Mutational analysis of a minibinder against a Chitinibacteraceae antibiotic biosynthesis monooxygenase

The starting design is a helical, 93-residue minibinder that sits against helices and an adjoining loop of an antibiotic biosynthesis monooxygenase from Chitinibacteraceae. All structures and outcomes described here come from computation, not measurement.

Target sequence: MTSSTVAKPDIPAATQGAVFRVDQFVVPNAVLPAFMKQVRRIDALLHEMPGCEQNLVLTRAHDADTTRVLTLVQWQSQTAMVVARDFVQQIYAAEGFAPPAFIQQLGVVADFGVFGVA

Starting binder sequence: SKRERARRVLKSIRERMSPEEFEEQMKKAREKFREFLPGDEEMFERAWGKFNDESMEDFLADADEEEKEFVLSLSPSQLVFFFLKMLLKLANN

A model of the two together, with the target as the first chain:
């Protein structure tokens, strides 16, 4: 019954509130400085955005030649996240910067995700 | 209508502060915009020249009610980001 229903929302109040954007990247060590420069720039910007409640950039070794980078941003609401995302997209457009091309050119493997609290 | 709702939202924003404070947040947004796009004076001047009540109403009319409510919830100092987002959108169009 419940698994076949598309009725919405059955989302608990907590998951309707806070939203987490969590991205993971596998980055060749040779290009890690260039990749991290962009990650830190955006992380600093998001830190100042209305509705950003926490932001983290985390790393660990992945294998001998690569590093795993995880970025986490906690948003007060989905609306706060969407507003900030659109803002960052406008910055990229004005700069002529294309994140998918940048990631591809550096040989970075990316996994993007938006999470609610269970 | 969406435009009438947008006008009421903009009126509400303006009523939350003095005209001088509103202009100060606009000037702060101008300064932040120049920080992001240093050296592109033509793009800046086009965006700044279009930055007025009419374009603010257009921006708000395109926003859904949740975004309108989000903007209405911003403190005066947070409005700088709303203005900056709008300036960037104008620069890109």
């Amino acid at each position: 019954m419940t698994s076949s229903t598309v009725a919405k929302p059955d989302i608990p109040a907590a998951t309707q509130g806070a939203v987490f954007r969590v991205d993971q990247f596998v980055v060749p060590n040779a290009v890690l400085p260039a990749f991290m420069k962009q990650v830190r720039r955006i992380d600093a910007l998001l830190h100042e955005m209305p509705g950003c409640e926490q932001n983290l950039v985390l790393t660990r070794a992945h294998d001998a030649d690569t590093t795993r980078v995880l970025t986490l941003v906690q948003w007060q609401s989905q609306t706060a996240m969407v507003v900030a995302r659109d803002f960052v997209q406008q910055i990229y457009a004005a700069e002529g910067f294309a994140p998918p091309a940048f990631i591809q050119q550096l040989g970075v493997v990316a996994d993007f995700g938006v999470f609610g609290v269970a | 209508s969406k435009r009438e709702r947008a006008r009421r939202v903009l009126k509400s924003i303006r009523e939350r502060m003095s005209p001088e404070e509103f202009e100060e947040q606009m000037k702060k947004a101008r300064e932040k915009f120049r920080e992001f796009l240093p050296g592109d004076e033509e793009m800046f001047e086009r965006a700044w020249g279009k930055f007025n009540d009419e374009s603010m109403e257009d921006f708000l009319a395109d926003a859904d009610e949740e975004e309108k409510e989000f903007v209405l919830s911003l403190s005066p100092s947070q409005l700088v980001f709303f203005f900056l987002k709008m300036l960037l959108k104008l620069a890109n169009n």

Binder helix 6 supplies much of the interface. Its Q78 and F81 lie against the target loop around P50, while its L84, K85 and L88 gather around target F87. Binder N92 hydrogen-bonds to the side chain of target Q90 and the backbone of Q90 and A94. On one flank, binder E67, F70 and L74 together cover target P50, T79, A80 and V83. On the other, binder F36, L37 and M43 cover target L45, I91, A94 and E95, and binder K32 forms a salt bridge with target E48. This design is the first running best, and all mutations are in the binder.

1. Q78Y/L88M/N92L underperforms the starting design in silico. Y78 still meets target P50, and M88 keeps the contacts with target F87, Q90 and I91. L92 stays against target Q90, A93 and A94 but cannot make the asparagine's hydrogen bonds, and binder L37 loses target A94 and E95. The missing bonds are a plausible cause, although the mutations are not separated.

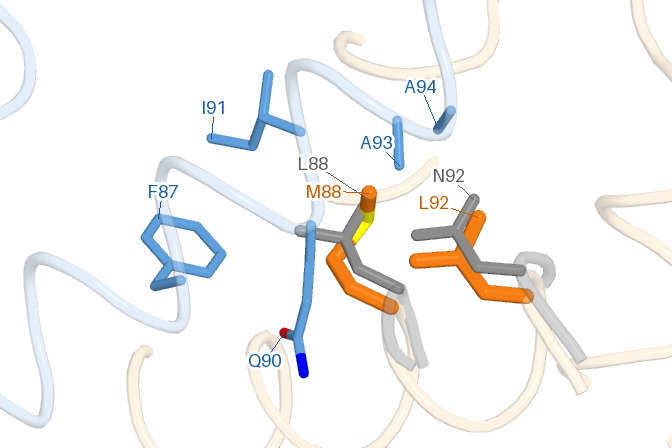
N92L and L88M beside target F87, Q90, I91, A93 and A94, with old side chains gray, new ones orange and target residues blue. In every panel, a dashed line is a polar contact in that particular model; the text goes by what most predictions agree on, which may be fewer bonds.

2. F36K/L84I/N92F also underperforms the starting design. In helix 2, K36 keeps target L45 but gives up I91, bringing a charge to a nonpolar patch. I84 still touches target F87, while F92 loses the hydrogen bonds and retains only target A94. The pose shifts, separating binder L37 from target A94 and E95, and binder L88 from target Q90.

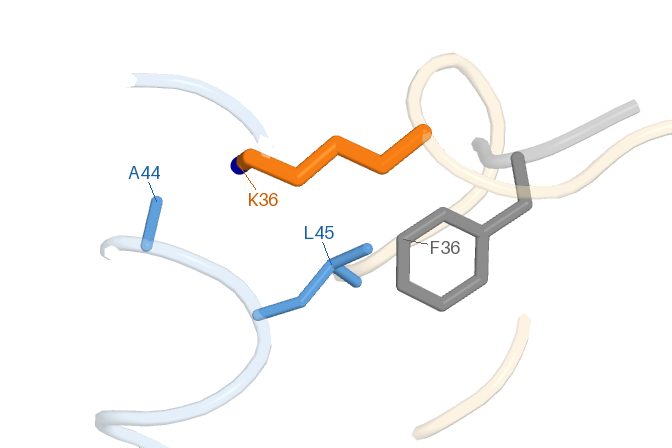
F36K near target A44 and L45, with the old binder laid onto the new pose.

3. L84M/K85F/K89L/N92Y underperforms by a wide margin in silico. Previously, binder L84 and K85 rest on target F87, K89 grazes target Q90, and N92 supplies hydrogen bonds. The variant cannot be placed reliably, so its contacts are unknown. Making so much of helix 6 hydrophobic may remove polar interactions that orient it.

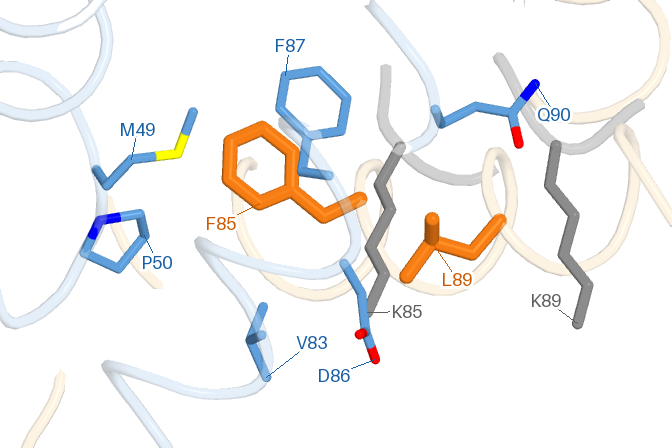
K85F and K89L with target M49, P50, V83, D86, F87 and Q90.

4. With L37I/M43I/E67R, the design greatly underperforms the running best. I37 only brushes target A94 and no longer reaches E95, and I43 in helix 3 loses steady contact. R67 exchanges contact with target V83 for a salt bridge to target D86, but lies near the like-charged target R85. Uncovering A94 and adding repulsion may outweigh the new bridge.

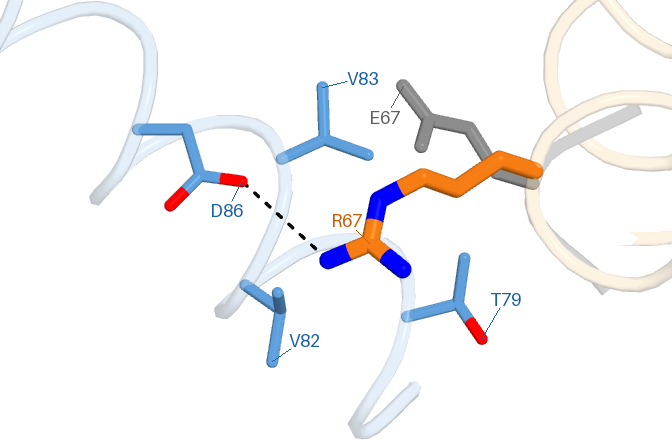
E67R beside target T79, V82, V83 and D86.

5. E66L performs on a par with the starting design in silico and is not kept. Glutamate and leucine alike only skim target T79 from helix 5, which suggests that extra hydrophobicity has little to act on at this edge.

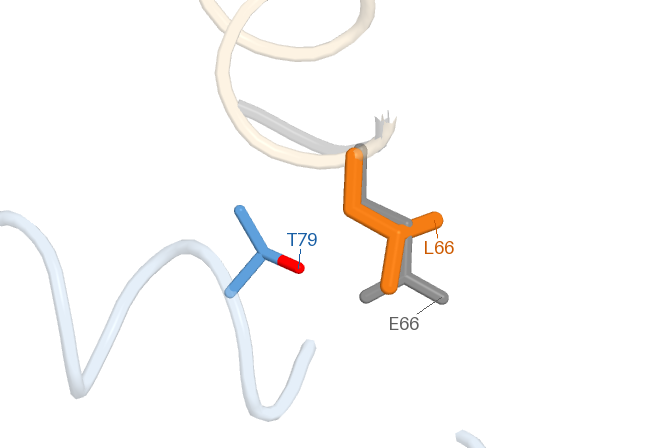
E66L next to target T79.

6. E57A underperforms the running best. Neither side chain at this helix 4 position makes steady contact with the target, so the contacts do not explain the result.

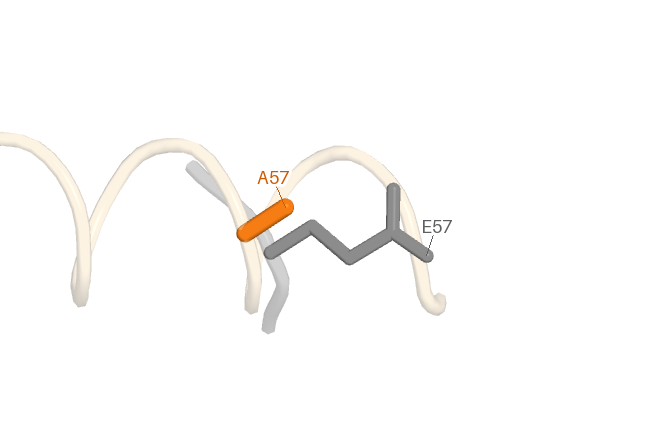
E57A, with no target residue close enough to be drawn.

7. K32Y/L37N/F70I/K89S underperforms heavily in silico, and no dependable pose emerges. The mutations remove the lysine paired with target E48, the leucine on target A94 and E95, the ring spanning target P50, T79, A80 and V83, and a lysine near target Q90. Several supports change at once, so none can be singled out.

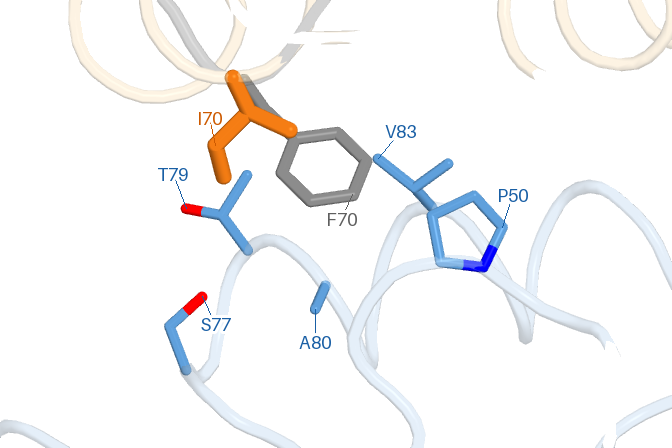
F70I with target P50, S77, T79, A80 and V83, the variant laid onto the earlier design's pose.

8. A63M/E66D/F82I/N93Q outperforms the starting design in silico and becomes the running best. Loop positions 63 and 93 lack steady target contact before and after, D66 skims target T79 as the glutamate does, and I82 newly grazes target V83. Binder K85 also takes over from E67 against V83. These small changes neither clearly explain the gain nor point to one mutation.

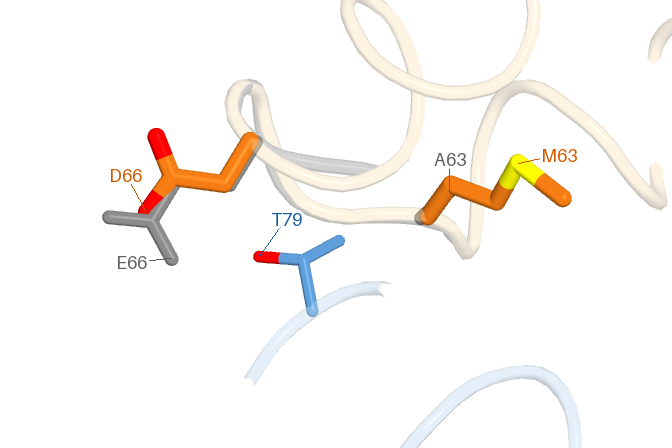
E66D and A63M with target T79.

9. L37E/L74I/F81W/L84F greatly underperforms the new running best. In that design, L37 covers target A94, L74 meets target P50, F81 spans target E48 to P50 and F87, and L84 also meets F87. The variant has no trustworthy placement. Larger rings may crowd the interface, and glutamate may suit the surface at A94 poorly.

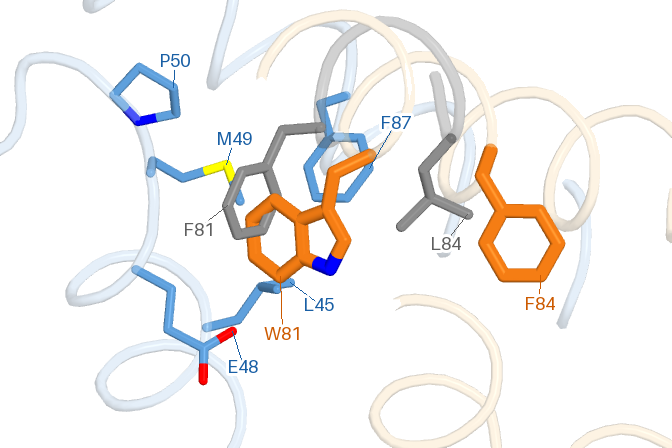
F81W and L84F with target L45, E48, M49, P50 and F87, the variant laid onto the earlier design's pose.

10. K85I outperforms the running best in silico and is carried forward. The lysine lies along target V83, D86 and F87 and forms a salt bridge with D86. Isoleucine touches only F87, while binder K89 settles against target Q90. A compact nonpolar side chain may suit the aromatic ring well enough to outweigh the lost bridge.

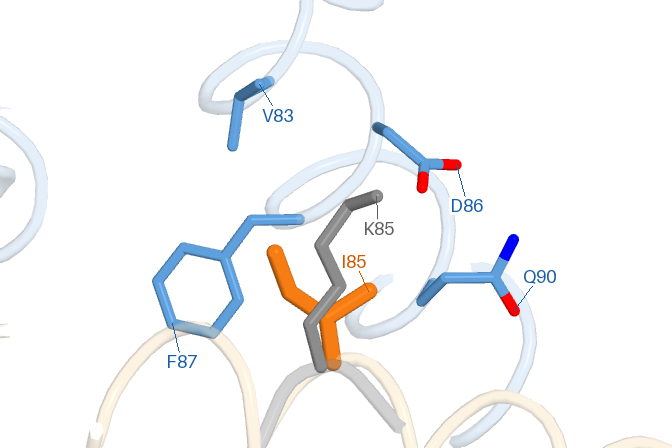
K85I among target V83, D86, F87 and Q90.

11. L90I leaves performance essentially unchanged and is not adopted. Although it lies in helix 6, this position has no steady target contact with either side chain, consistent with a neutral exchange of similar residues.

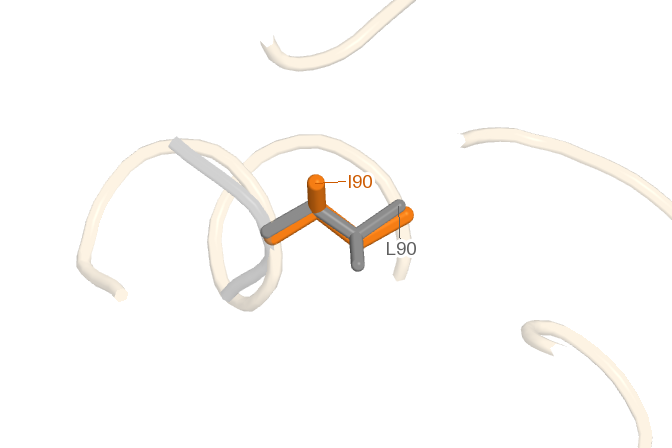
L90I, with no target residue near enough to be shown.

12. F36L/F70Y/F81P outperforms in silico, and all three mutations enter the running best. Y70 keeps the ring's contacts with target P50, T79, A80 and V83 and adds a hydrogen bond to the P50 backbone. L36 retains target L45 and I91 but loses F87. P81 retains target M49 and P50 but loses E48 and F87. Proline usually disrupts helices, but may be tolerated this early in helix 6. The new hydrogen bond is an attractive explanation for the gain, though no variant isolates it.

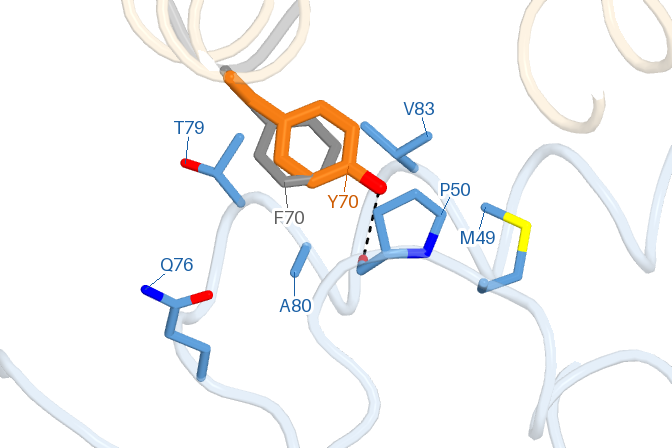
F70Y with target M49, P50, Q76, T79, A80 and V83.

13. L37F/D66N/Y70I underperforms this running best by a large margin. F37 still meets target A94, and N66 closes on target T79. I70 keeps target T79 and A80 but loses V83, P50 and the hydrogen bond. Binder Q78, P81 and L36 also lose target P50, M49 and I91, respectively. Isoleucine seems too short to bridge the target's helix and loop, although the other mutations may contribute.

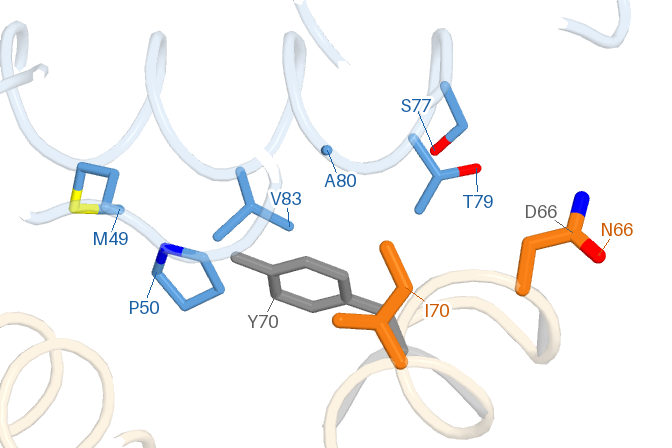
Y70I and D66N with target M49, P50, S77, T79, A80 and V83.

14. L88E alone underperforms severely in silico. The leucine rests against target F87 and Q90, whereas glutamate finds no steady partner. The pose shifts, breaking the salt bridge that binder K89 makes with target D86 in the running best, along with the bond from binder N92 to the target Q90 backbone. The cost of burying a charge beside F87 probably dislodges helix 6.

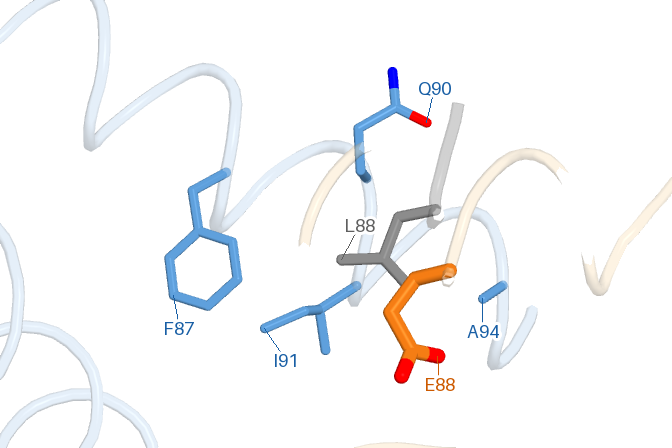
L88E with target F87, Q90, I91 and A94.

15. The variant L36I/L74Y/Q78N/K89E greatly underperforms the running best. Y74 keeps target P50 and adds hydrogen bonds to target Q76 and the G51 backbone. However, I36 loses target L45, N78 only grazes target E48 and P50, and E89 forfeits the salt bridge to target D86. The added hydrogen bonds evidently do not offset the other changes.

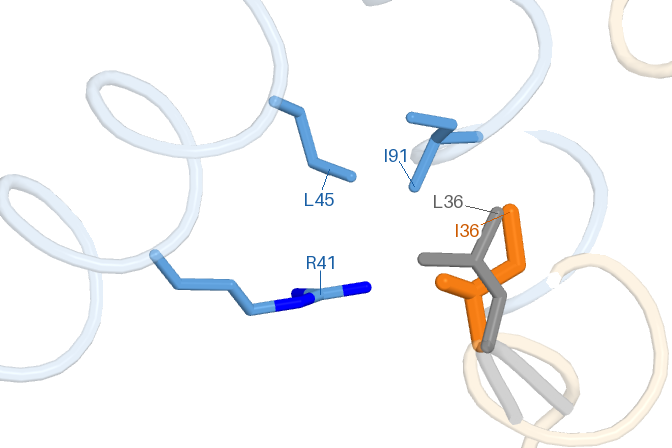
L36I near target R41, L45 and I91.

16. L37E underperforms sharply in silico. This loop leucine covers target A94, while glutamate abandons that contact and sits near the negatively charged target E95. Binder L36 also loses target I91. Repulsion and lost nonpolar contact are the likely causes, and the same mutation may have contributed in variant 9.

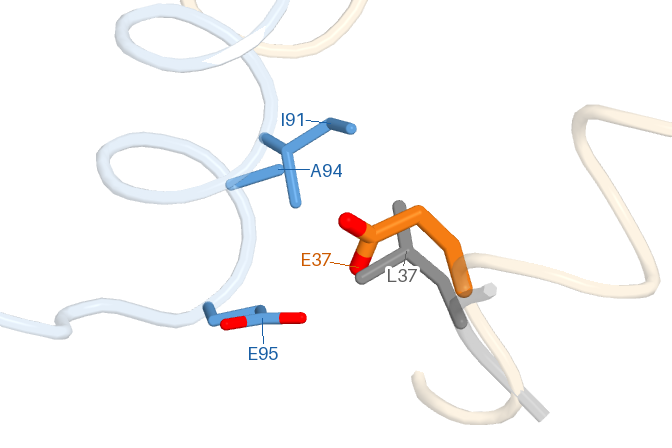
L37E beside target I91, A94 and E95.

17. M43Y/D66L/Q78W/K89S also underperforms by a wide margin. Y43 remains on target A94, L66 stays at the fringe of target T79, and W78 reaches target M49 as well as P50. S89 loses the salt bridge to target D86. Binder K32 regains target E48, but Y70 no longer rests against target P50, nor L36 against target I91. Crowding by tryptophan and the lost lysine could both matter.

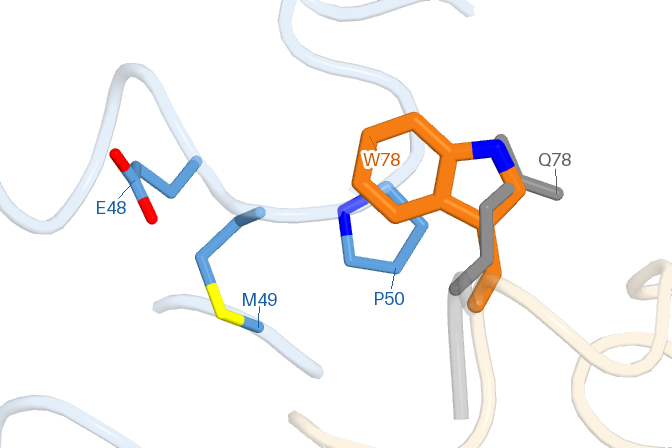
Q78W with target E48, M49 and P50.

18. L37T/I82F/N92G strongly underperforms in silico and yields no reliable pose. Threonine shortens the side chain covering target A94, and position 82, at the edge of target V83, reverts to phenylalanine. Glycine removes the hydrogen bonds to target Q90 and A94 and may loosen the end of helix 6. Their separate effects are unresolved.

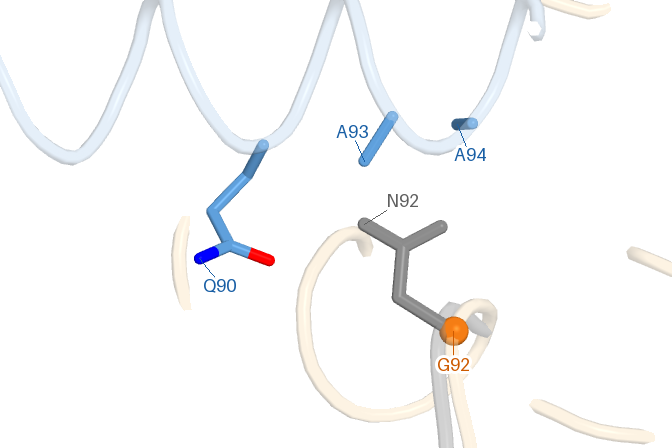
N92G with target Q90, A93 and A94, the variant laid onto the earlier design's pose.

19. K89Y underperforms the running best in silico. Lysine pairs with target D86 and lies along Q90, whereas tyrosine merely brushes Q90. Binder Y70 also loses its packing against target P50. This single mutation suggests that a flexible, positively charged side chain is useful here.

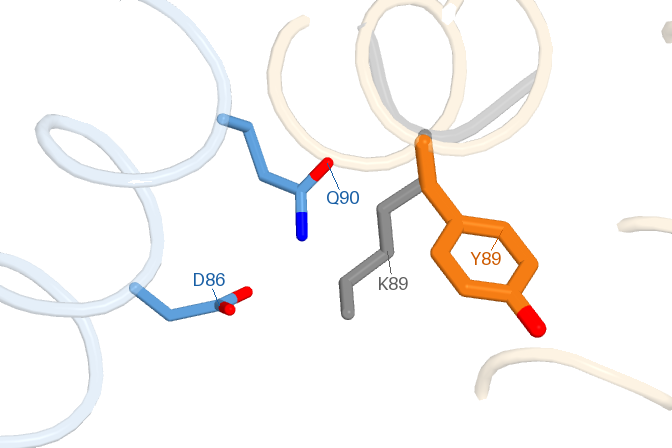
K89Y beside target D86 and Q90.

The best design overall is variant 12, which carries F36L/A63M/E66D/F70Y/F81P/F82I/K85I/N93Q. It far outperforms the starting design in silico, and its interface is predicted with confidence.

Final binder sequence: SKRERARRVLKSIRERMSPEEFEEQMKKAREKFRELLPGDEEMFERAWGKFNDESMEDFLADMDEDEKEYVLSLSPSQLVPIFLIMLLKLANQ

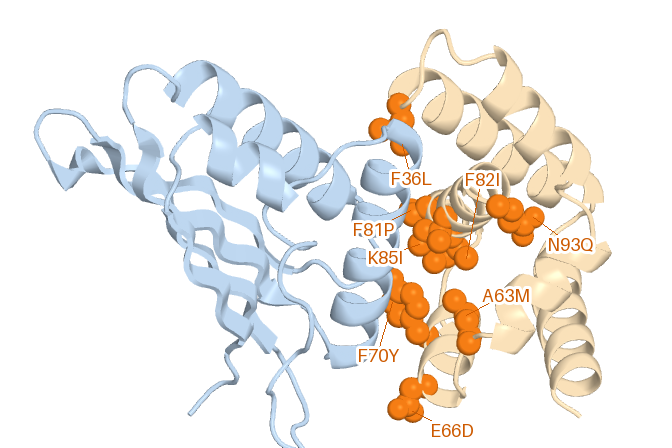
The final complex, with the target pale blue, the binder pale orange and side chains that differ from the start as orange spheres.

Against this target, the predictions favor a nonpolar center bordered by well-placed polar groups. Binder L84, I85 and L88 give target F87 an aliphatic surround, L36 covers target L45 and I91, and L37 and M43 cover target A94. Single mutations support isoleucine over lysine at 85, leucine over glutamate at 37 and 88, and lysine over tyrosine at 89, opposite target D86.

Evidence from combined mutations is less direct. It favors a tyrosine at binder position 70 that spans target V83 and P50 and bonds to the loop backbone, with L74, Q78 and a compact P81 around the same loop. It also favors asparagine at 92, hydrogen-bonded to target Q90 and A94.

The predictions most clearly disfavor negative charge at binder positions 37 and 88. Every variant that replaces binder L37, K89 or N92, or puts isoleucine at 70, underperforms, though usually alongside other mutations. Extra bulk or new polar bonds are best avoided when they come at the expense of these contacts.